Reading the interface between a minibinder and a DUF5655 protein

The starting design is a helical minibinder of 79 residues. It lays its first two helices across the strands and loops of its target, a bacterial DUF5655 domain-containing protein. All structures and outcomes here are computed predictions, and none has been tested experimentally.

Target sequence: MNSEMWQCPKCAREFSRKNQRHACGTGNSADVLRDRPQAVVEVYRAIEGFINSLGNVETVARDRYVLFRSRRIFVDLSIMQDAVRLAIHLGRRVDNPAFIKIVDDGKQVTHVAKIASLAELKHIKPLITEAWQFSLA

Starting binder: NEEEEEELFLEIIDELFESLPEDLASDFFSILMAGGGYSKKRMIKLFEEQLEYMKKNGYSKKDIEALKKFFDKFLKYYQ

Folding the sequences together gives this model.
């Protein structure tokens, strides 16, 4: 086990190669929430908590966005002043009025929503679970 | 390798958010995340498609030029 992992002295992330080029950053989700209204922070925390409860999820937190990954990234988001802009990667198209953009790339269908409240999130949670299940297949 | 490609992709996305207005960066971020890979060819295609979309949908010249400047910078990263 000795010295097989290198830890970046700036961000503390670990990699298999010494001095590996990487996207440096602490991975702390507090950074993405900096200066955001409490209502939006509450929506993000609810999404984060729900997704982490699914199991087998790695959170990749960056300064301006967050990725949630199992075998593949199944949800990603950015934090706006008035909403969380959420992308859900499914294996099928879902017609739901919450989605402002749908992109089919042949391998997956990405559905984008702006979630401004816990009530709006409630309707999206089953689709997040479906995306997680799809990412594990 | 796939880990190194992802790290480059994350650096590019980090720079996207630093270079563009927040709404534009977030819109394009979702498009980039929808892709099936991180290849230079796919990224170029997505940039070109986004620029065309913005021109056809009445985006400001300033926003179009901002994405164009970022795209030029991106191409130099892959040199």
């Amino acid at each position: 086990m000795n010295s097989e992992m290198w830890q970046c002295p700036k961000c503390a992330r670990e990699f298999s190669r010494k001095n590996q080029r990487h996207a440096c950053g602490t991975g702390n989700s507090a950074d993405v929430l900096r200066d955001r209204p409490q209502a939006v922070v509450e929506v993000y925390r609810a999404i984060e908590g729900f997704i982490n409860s699914l199991g087998n999820v790695e959170t990749v937190a960056r300064d301006r966005y967050v990725l949630f990954r199992s075998r593949r990234i199944f949800v990603d988001l950015s934090i706006m002043q008035d909403a969380v802009r959420l992308a859900i990667h499914l294996g099928r198209r879902v017609d739901n009025p919450a989605f402002i953009k749908i992109v089919d790339d042949g391998k997956q269908v990405t559905h984008v929503a702006k979630i401004a409240s816990l009530a709006e999130l409630k309707h999206i949670k089953p689709l997040i679970t479906e995306a997680w299940q799809f990412s594990l297949a | 390798n796939e880990e190194e490609e992802e790290e480059l992709f994350l650096e590019i996305i980090d720079e996207l958010f630093e270079s563009l207005p927040e709404d534009l960066a977030s819109d394009f971020f979702s498009i980039l995340m929808a892709g099936g890979g991180y290849s230079k060819k796919r990224m170029i295609k997505l940039f070109e498609e986004q620029l065309e979309y913005m021109k056809k949908n009445g985006y400001s010249k300033k926003d179009i030029e901002a994405l164009k400047k970022f795209f030029d910078k991106f191409l130099k990263y892959y040199q």

Helix 1 offers a row of acidic side chains to target arginines, while helix 2 lies across the target's strands. Binder residues from both helices, L10, I13, F17 and F29, gather around target Y65. Each step makes a substitution in the template, meaning the best design so far, and is judged against it.

The first step, F17L, is predicted to be very harmful. In helix 1, the binder's F17 rests against target R64, Y65 and S78, and its backbone hydrogen-bonds to R64. With leucine, the binder cannot be placed on the target with confidence, so there are no reliable new contacts to compare. Leucine may be too small to replace the ring.

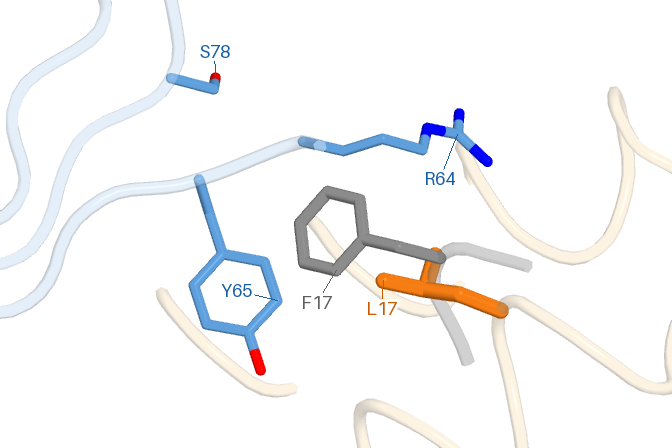
F17L beside target R64, Y65 and S78, with the old side chain in gray, the new one in orange and target residues in blue. In every panel, a dashed line is a polar contact in that particular model; the text follows the consensus of the predictions, so the two can differ.

F17K also comes out far behind in the prediction, again leaving the binder's placement uncertain. Lysine would bring a positive charge near target R64, but uncharged leucine fares badly too, so loss of the aromatic ring is the likelier shared cause.

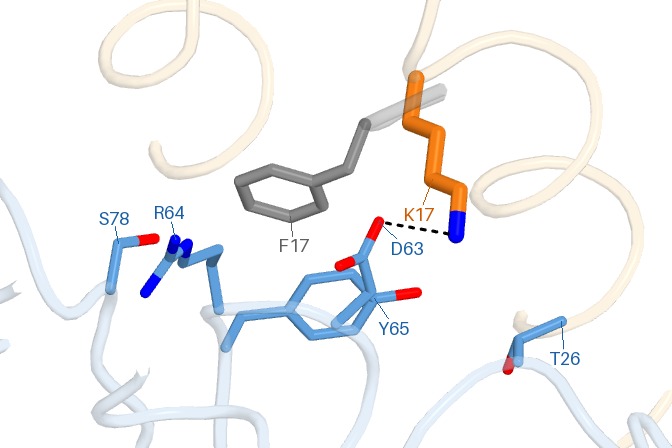
F17K with target D63, R64, Y65 and S78.

In helix 2, D27Y is predicted to weaken binding greatly. The aspartate forms a salt bridge with target R85, whereas tyrosine only grazes R85 and K101, suggesting that this basic patch favors charge over bulk. Helix 1 contacts shift too, and binder E4 loses its bridge to target R17.

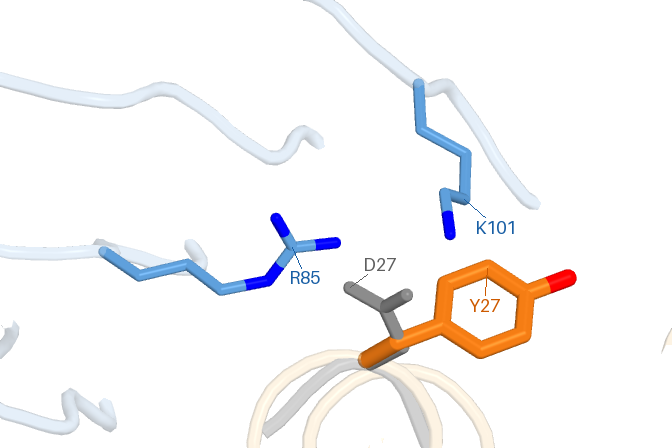
D27Y with target R85 and K101.

With E4K, predicted binding is sharply reduced. Near the start of helix 1, a salt bridge to target R17 gives way to two positive charges close together, which probably repel.

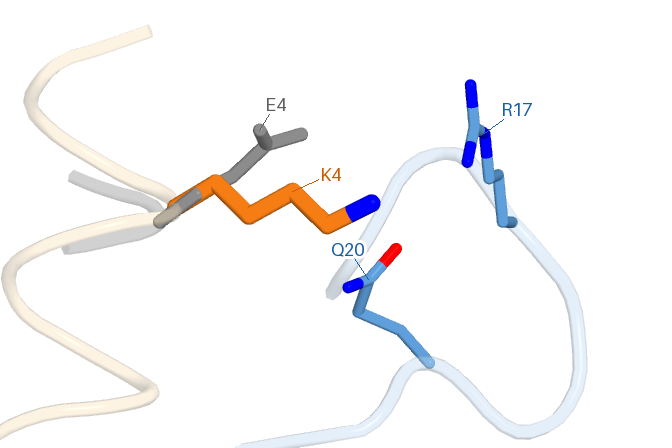
E4K near target R17 and Q20.

F29W is predicted to do major harm. From helix 2, the phenylalanine touches target Y65, L67, D76, L77 and S78. Tryptophan yields no dependable arrangement of the complex, perhaps because its double ring is too large for such a closely surrounded spot.

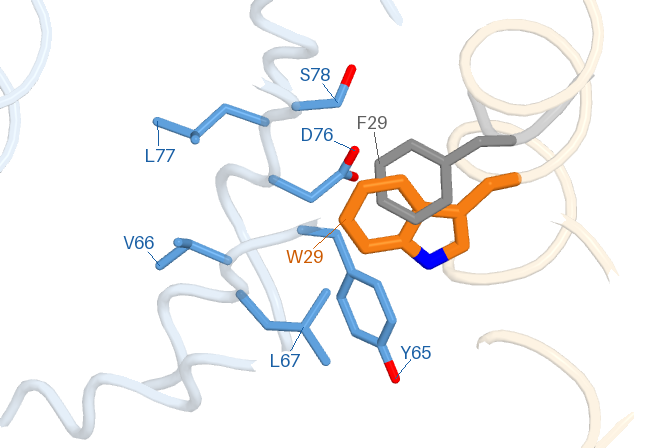
F29W among target Y65, L67, D76, L77 and S78.

E7Q, in helix 1, comes out behind in the prediction. Glutamine still lies against target F15 and H22, but the salt bridge to target R13 becomes a hydrogen bond, and a hydrogen bond to the backbone of target A23 disappears. The two side chains are similar in shape, so the charge appears to matter, despite new contacts elsewhere.

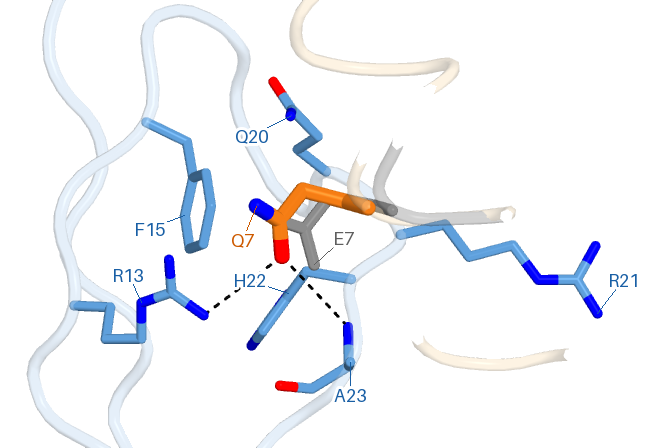
E7Q with target R13, F15, H22 and A23.

E22Y is predicted to weaken binding. This helix 2 position gives up its salt bridge to target R36, keeps contact with target M80, and gains packing and hydrogen bonds at target R64 and I79. Binder F17 and M33 also lose some packing. The new contacts apparently do not repay those losses.

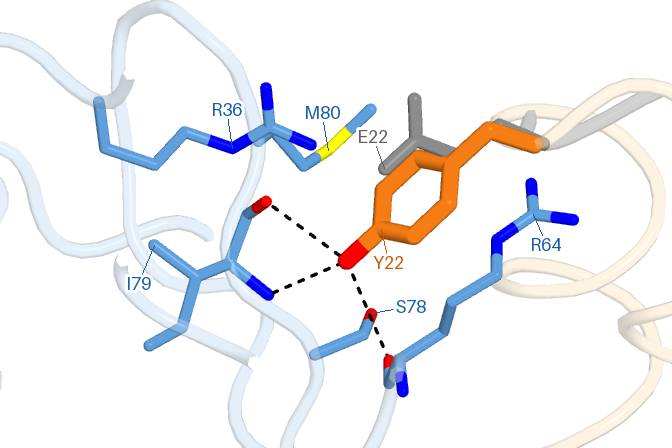
E22Y with target R36, R64, I79 and M80.

Predicted binding is reduced by E6K. The helix 1 glutamate pairs with target R69, and the lysine pairs with target E58 instead. Both make a salt bridge, so that swap alone does not explain the result, though binder A34 also loses touch with target T110.

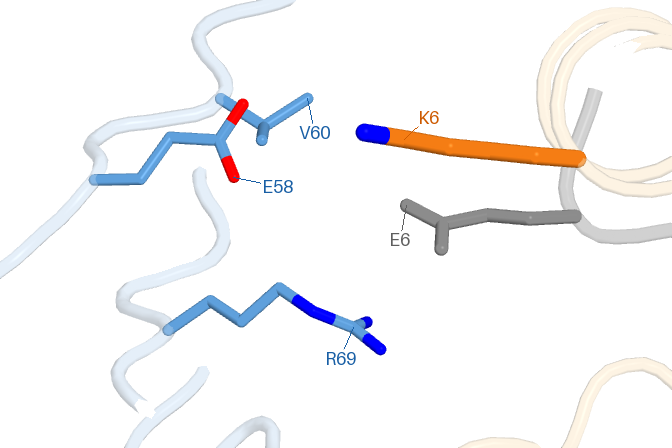
E6K with target E58, V60 and R69.

M33I, in helix 2, is predicted to be harmful. Isoleucine retains methionine's contacts with target L67, I73 and D76 and adds target H89, so the local contacts offer no clear reason. Its branched shape may shift the binder a little, since the bridge from binder R42 to target D105 is lost.

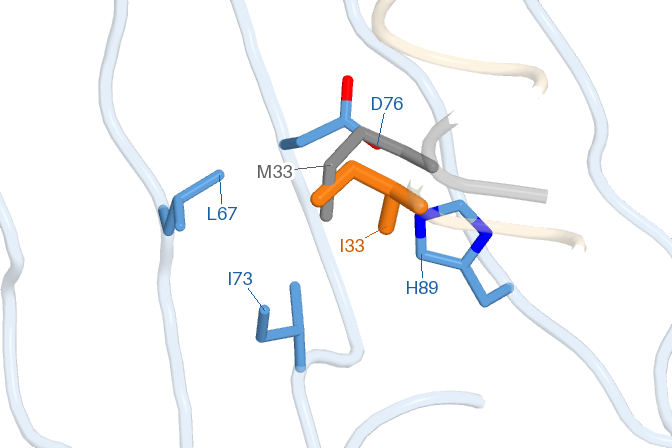
M33I among target L67, I73, D76 and H89.

F29Y falls far behind in the prediction. The added hydroxyl hydrogen-bonds to target D76, but the ring loses contact with target L67, and binder R42 again parts from target D105. Together with the tryptophan result, this suggests a site with little tolerance for anything larger or more polar than phenylalanine.

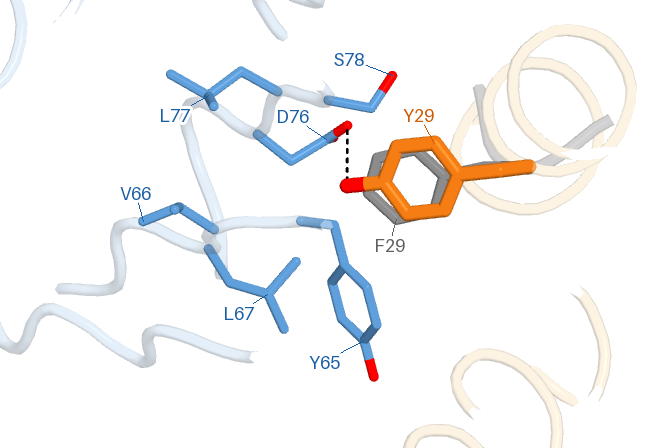
F29Y among target Y65, L67, D76, L77 and S78.

A34L reduces predicted binding. The small helix 2 alanine sits against target V103 and T110, while leucine meets the more polar target D105 and Q108. The longer side chain may not fit where the methyl group does.

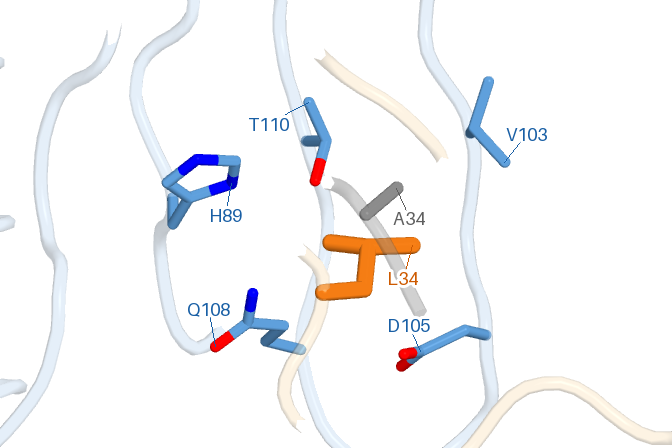
A34L with target V103, D105, Q108 and T110.

G36D leaves predicted binding essentially unchanged. This loop glycine has no consistent contact with the target, and aspartate adds a salt bridge to target K107. A charge pair on a flexible loop may be worth little in water. The substitution is not carried forward.

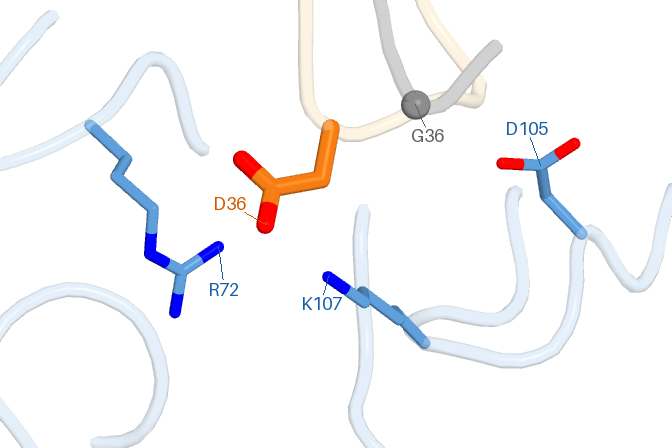
G36D near target R72, D105 and K107.

E11F is predicted to weaken binding substantially. In helix 1, the glutamate bridges to target R21 and touches target H22 and A23. Phenylalanine lies against R21 and H22 but cannot make the salt bridge, which is probably the main cost.

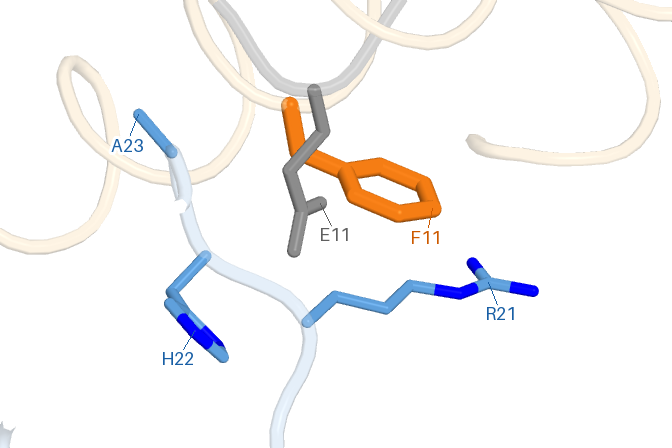
E11F with target R21, H22 and A23.

S30G comes out behind in the prediction. The serine only brushes target R85, A87, T110 and V112, and glycine keeps no lasting contact. Those light touches may count, or glycine's flexibility may loosen helix 2.

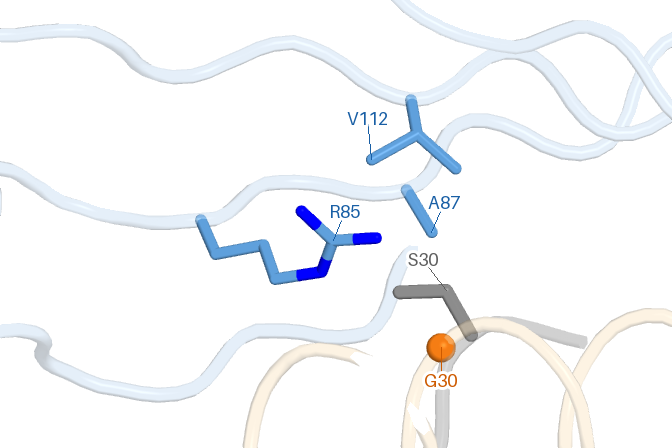
S30G near target R85, A87 and V112.

R42H is predicted to be harmful. Arginine reaches from helix 3 to form a salt bridge with target D105. Histidine, shorter and mostly uncharged, has no stable contact with the target, so the missing bridge is a plausible explanation. The template is still the starting design.

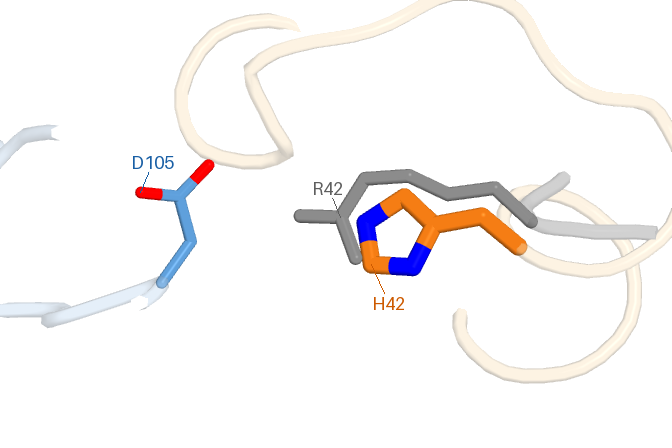
R42H with target D105.

With S30D, predicted binding is improved. Where serine made only glancing contact, aspartate forms salt bridges with target R85 and K101 and rests against target K101 and V112. The backbone of binder D27 also gains a hydrogen bond to K101. These gains seem to outweigh both the nearby negative charge of target D76 and some losses in helix 1, including binder E7's bridge to target R13. Read alongside S30G, the result suggests that this position rewards engaging the basic patch. S30D becomes part of the template.

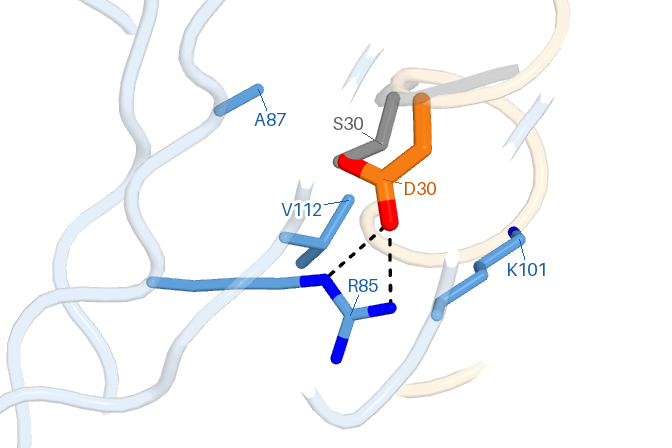
S30D with target R85, A87, K101 and V112.

I13L, made on that new template, comes out ahead in the prediction. Both side chains contact target Y65 from helix 1, so the immediate partner does not explain the gain. Nearby, binder E7 recovers its bridge to target R13 and its contact with target F15, while binder L10 loses target L67. Leucine favors helices more than isoleucine does and may seat this one better. The template now carries I13L/S30D.

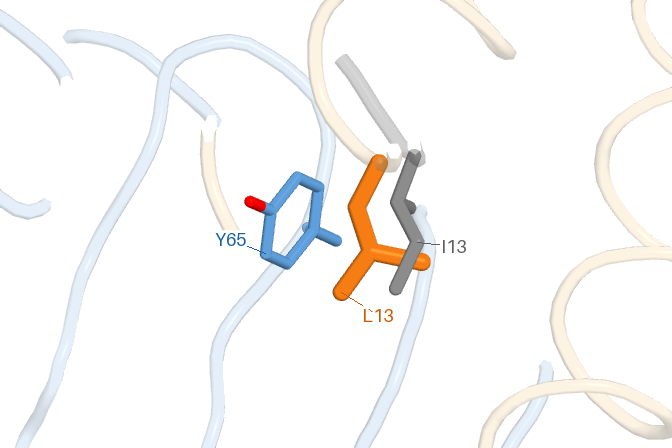
I13L beside target Y65.

A34P is predicted to be very harmful. In the template, the alanine touches target V103 and its backbone hydrogen-bonds to target Q108. Proline keeps V103 and adds target D105, but the hydrogen bond is gone. Its rigid ring and missing backbone NH may distort helix 2, and, like leucine, it may be too bulky here.

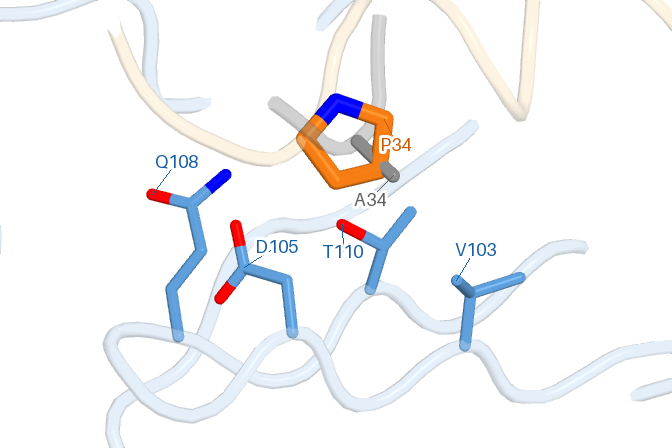
A34P with target V103, D105, Q108 and T110.

The best design overall is I13L/S30D, which comes out ahead of the start in the prediction and has a confidently modelled interface.

Final binder: NEEEEEELFLEILDELFESLPEDLASDFFDILMAGGGYSKKRMIKLFEEQLEYMKKNGYSKKDIEALKKFFDKFLKYYQ

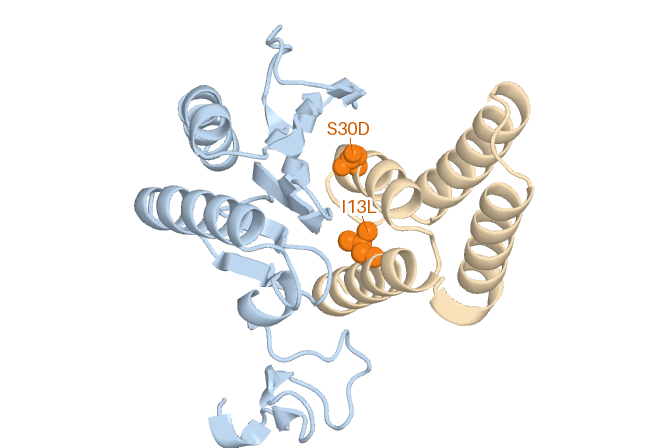
The final complex, with the target in pale blue, the binder in pale orange and the I13L/S30D side chains as orange spheres.

The predictions favor a binder with a closely fitted nonpolar center and acidic side chains around it. At the center, binder L10, L13, F17 and F29 surround target Y65. Phenylalanine is preferred to every alternative tried at 17 and 29, and leucine to isoleucine at 13. Further along helix 2, the favored residues are an unbranched methionine at 33 and a small alanine at 34.

Around that center, the predictions favor matching the target's charges. Binder E6, E7, E11 and E22 meet target R69, R13, R21 and R36, respectively, while binder D27 and D30 share target R85 and K101. Binder D14 pairs with target R62, though no step tests it, and binder R42 supplies a positive partner for target D105. The changes to avoid are trading these charges for neutral or aromatic side chains, putting lysine at binder position 4 or 6, enlarging 29 or 34, and placing glycine at 30 or proline at 34.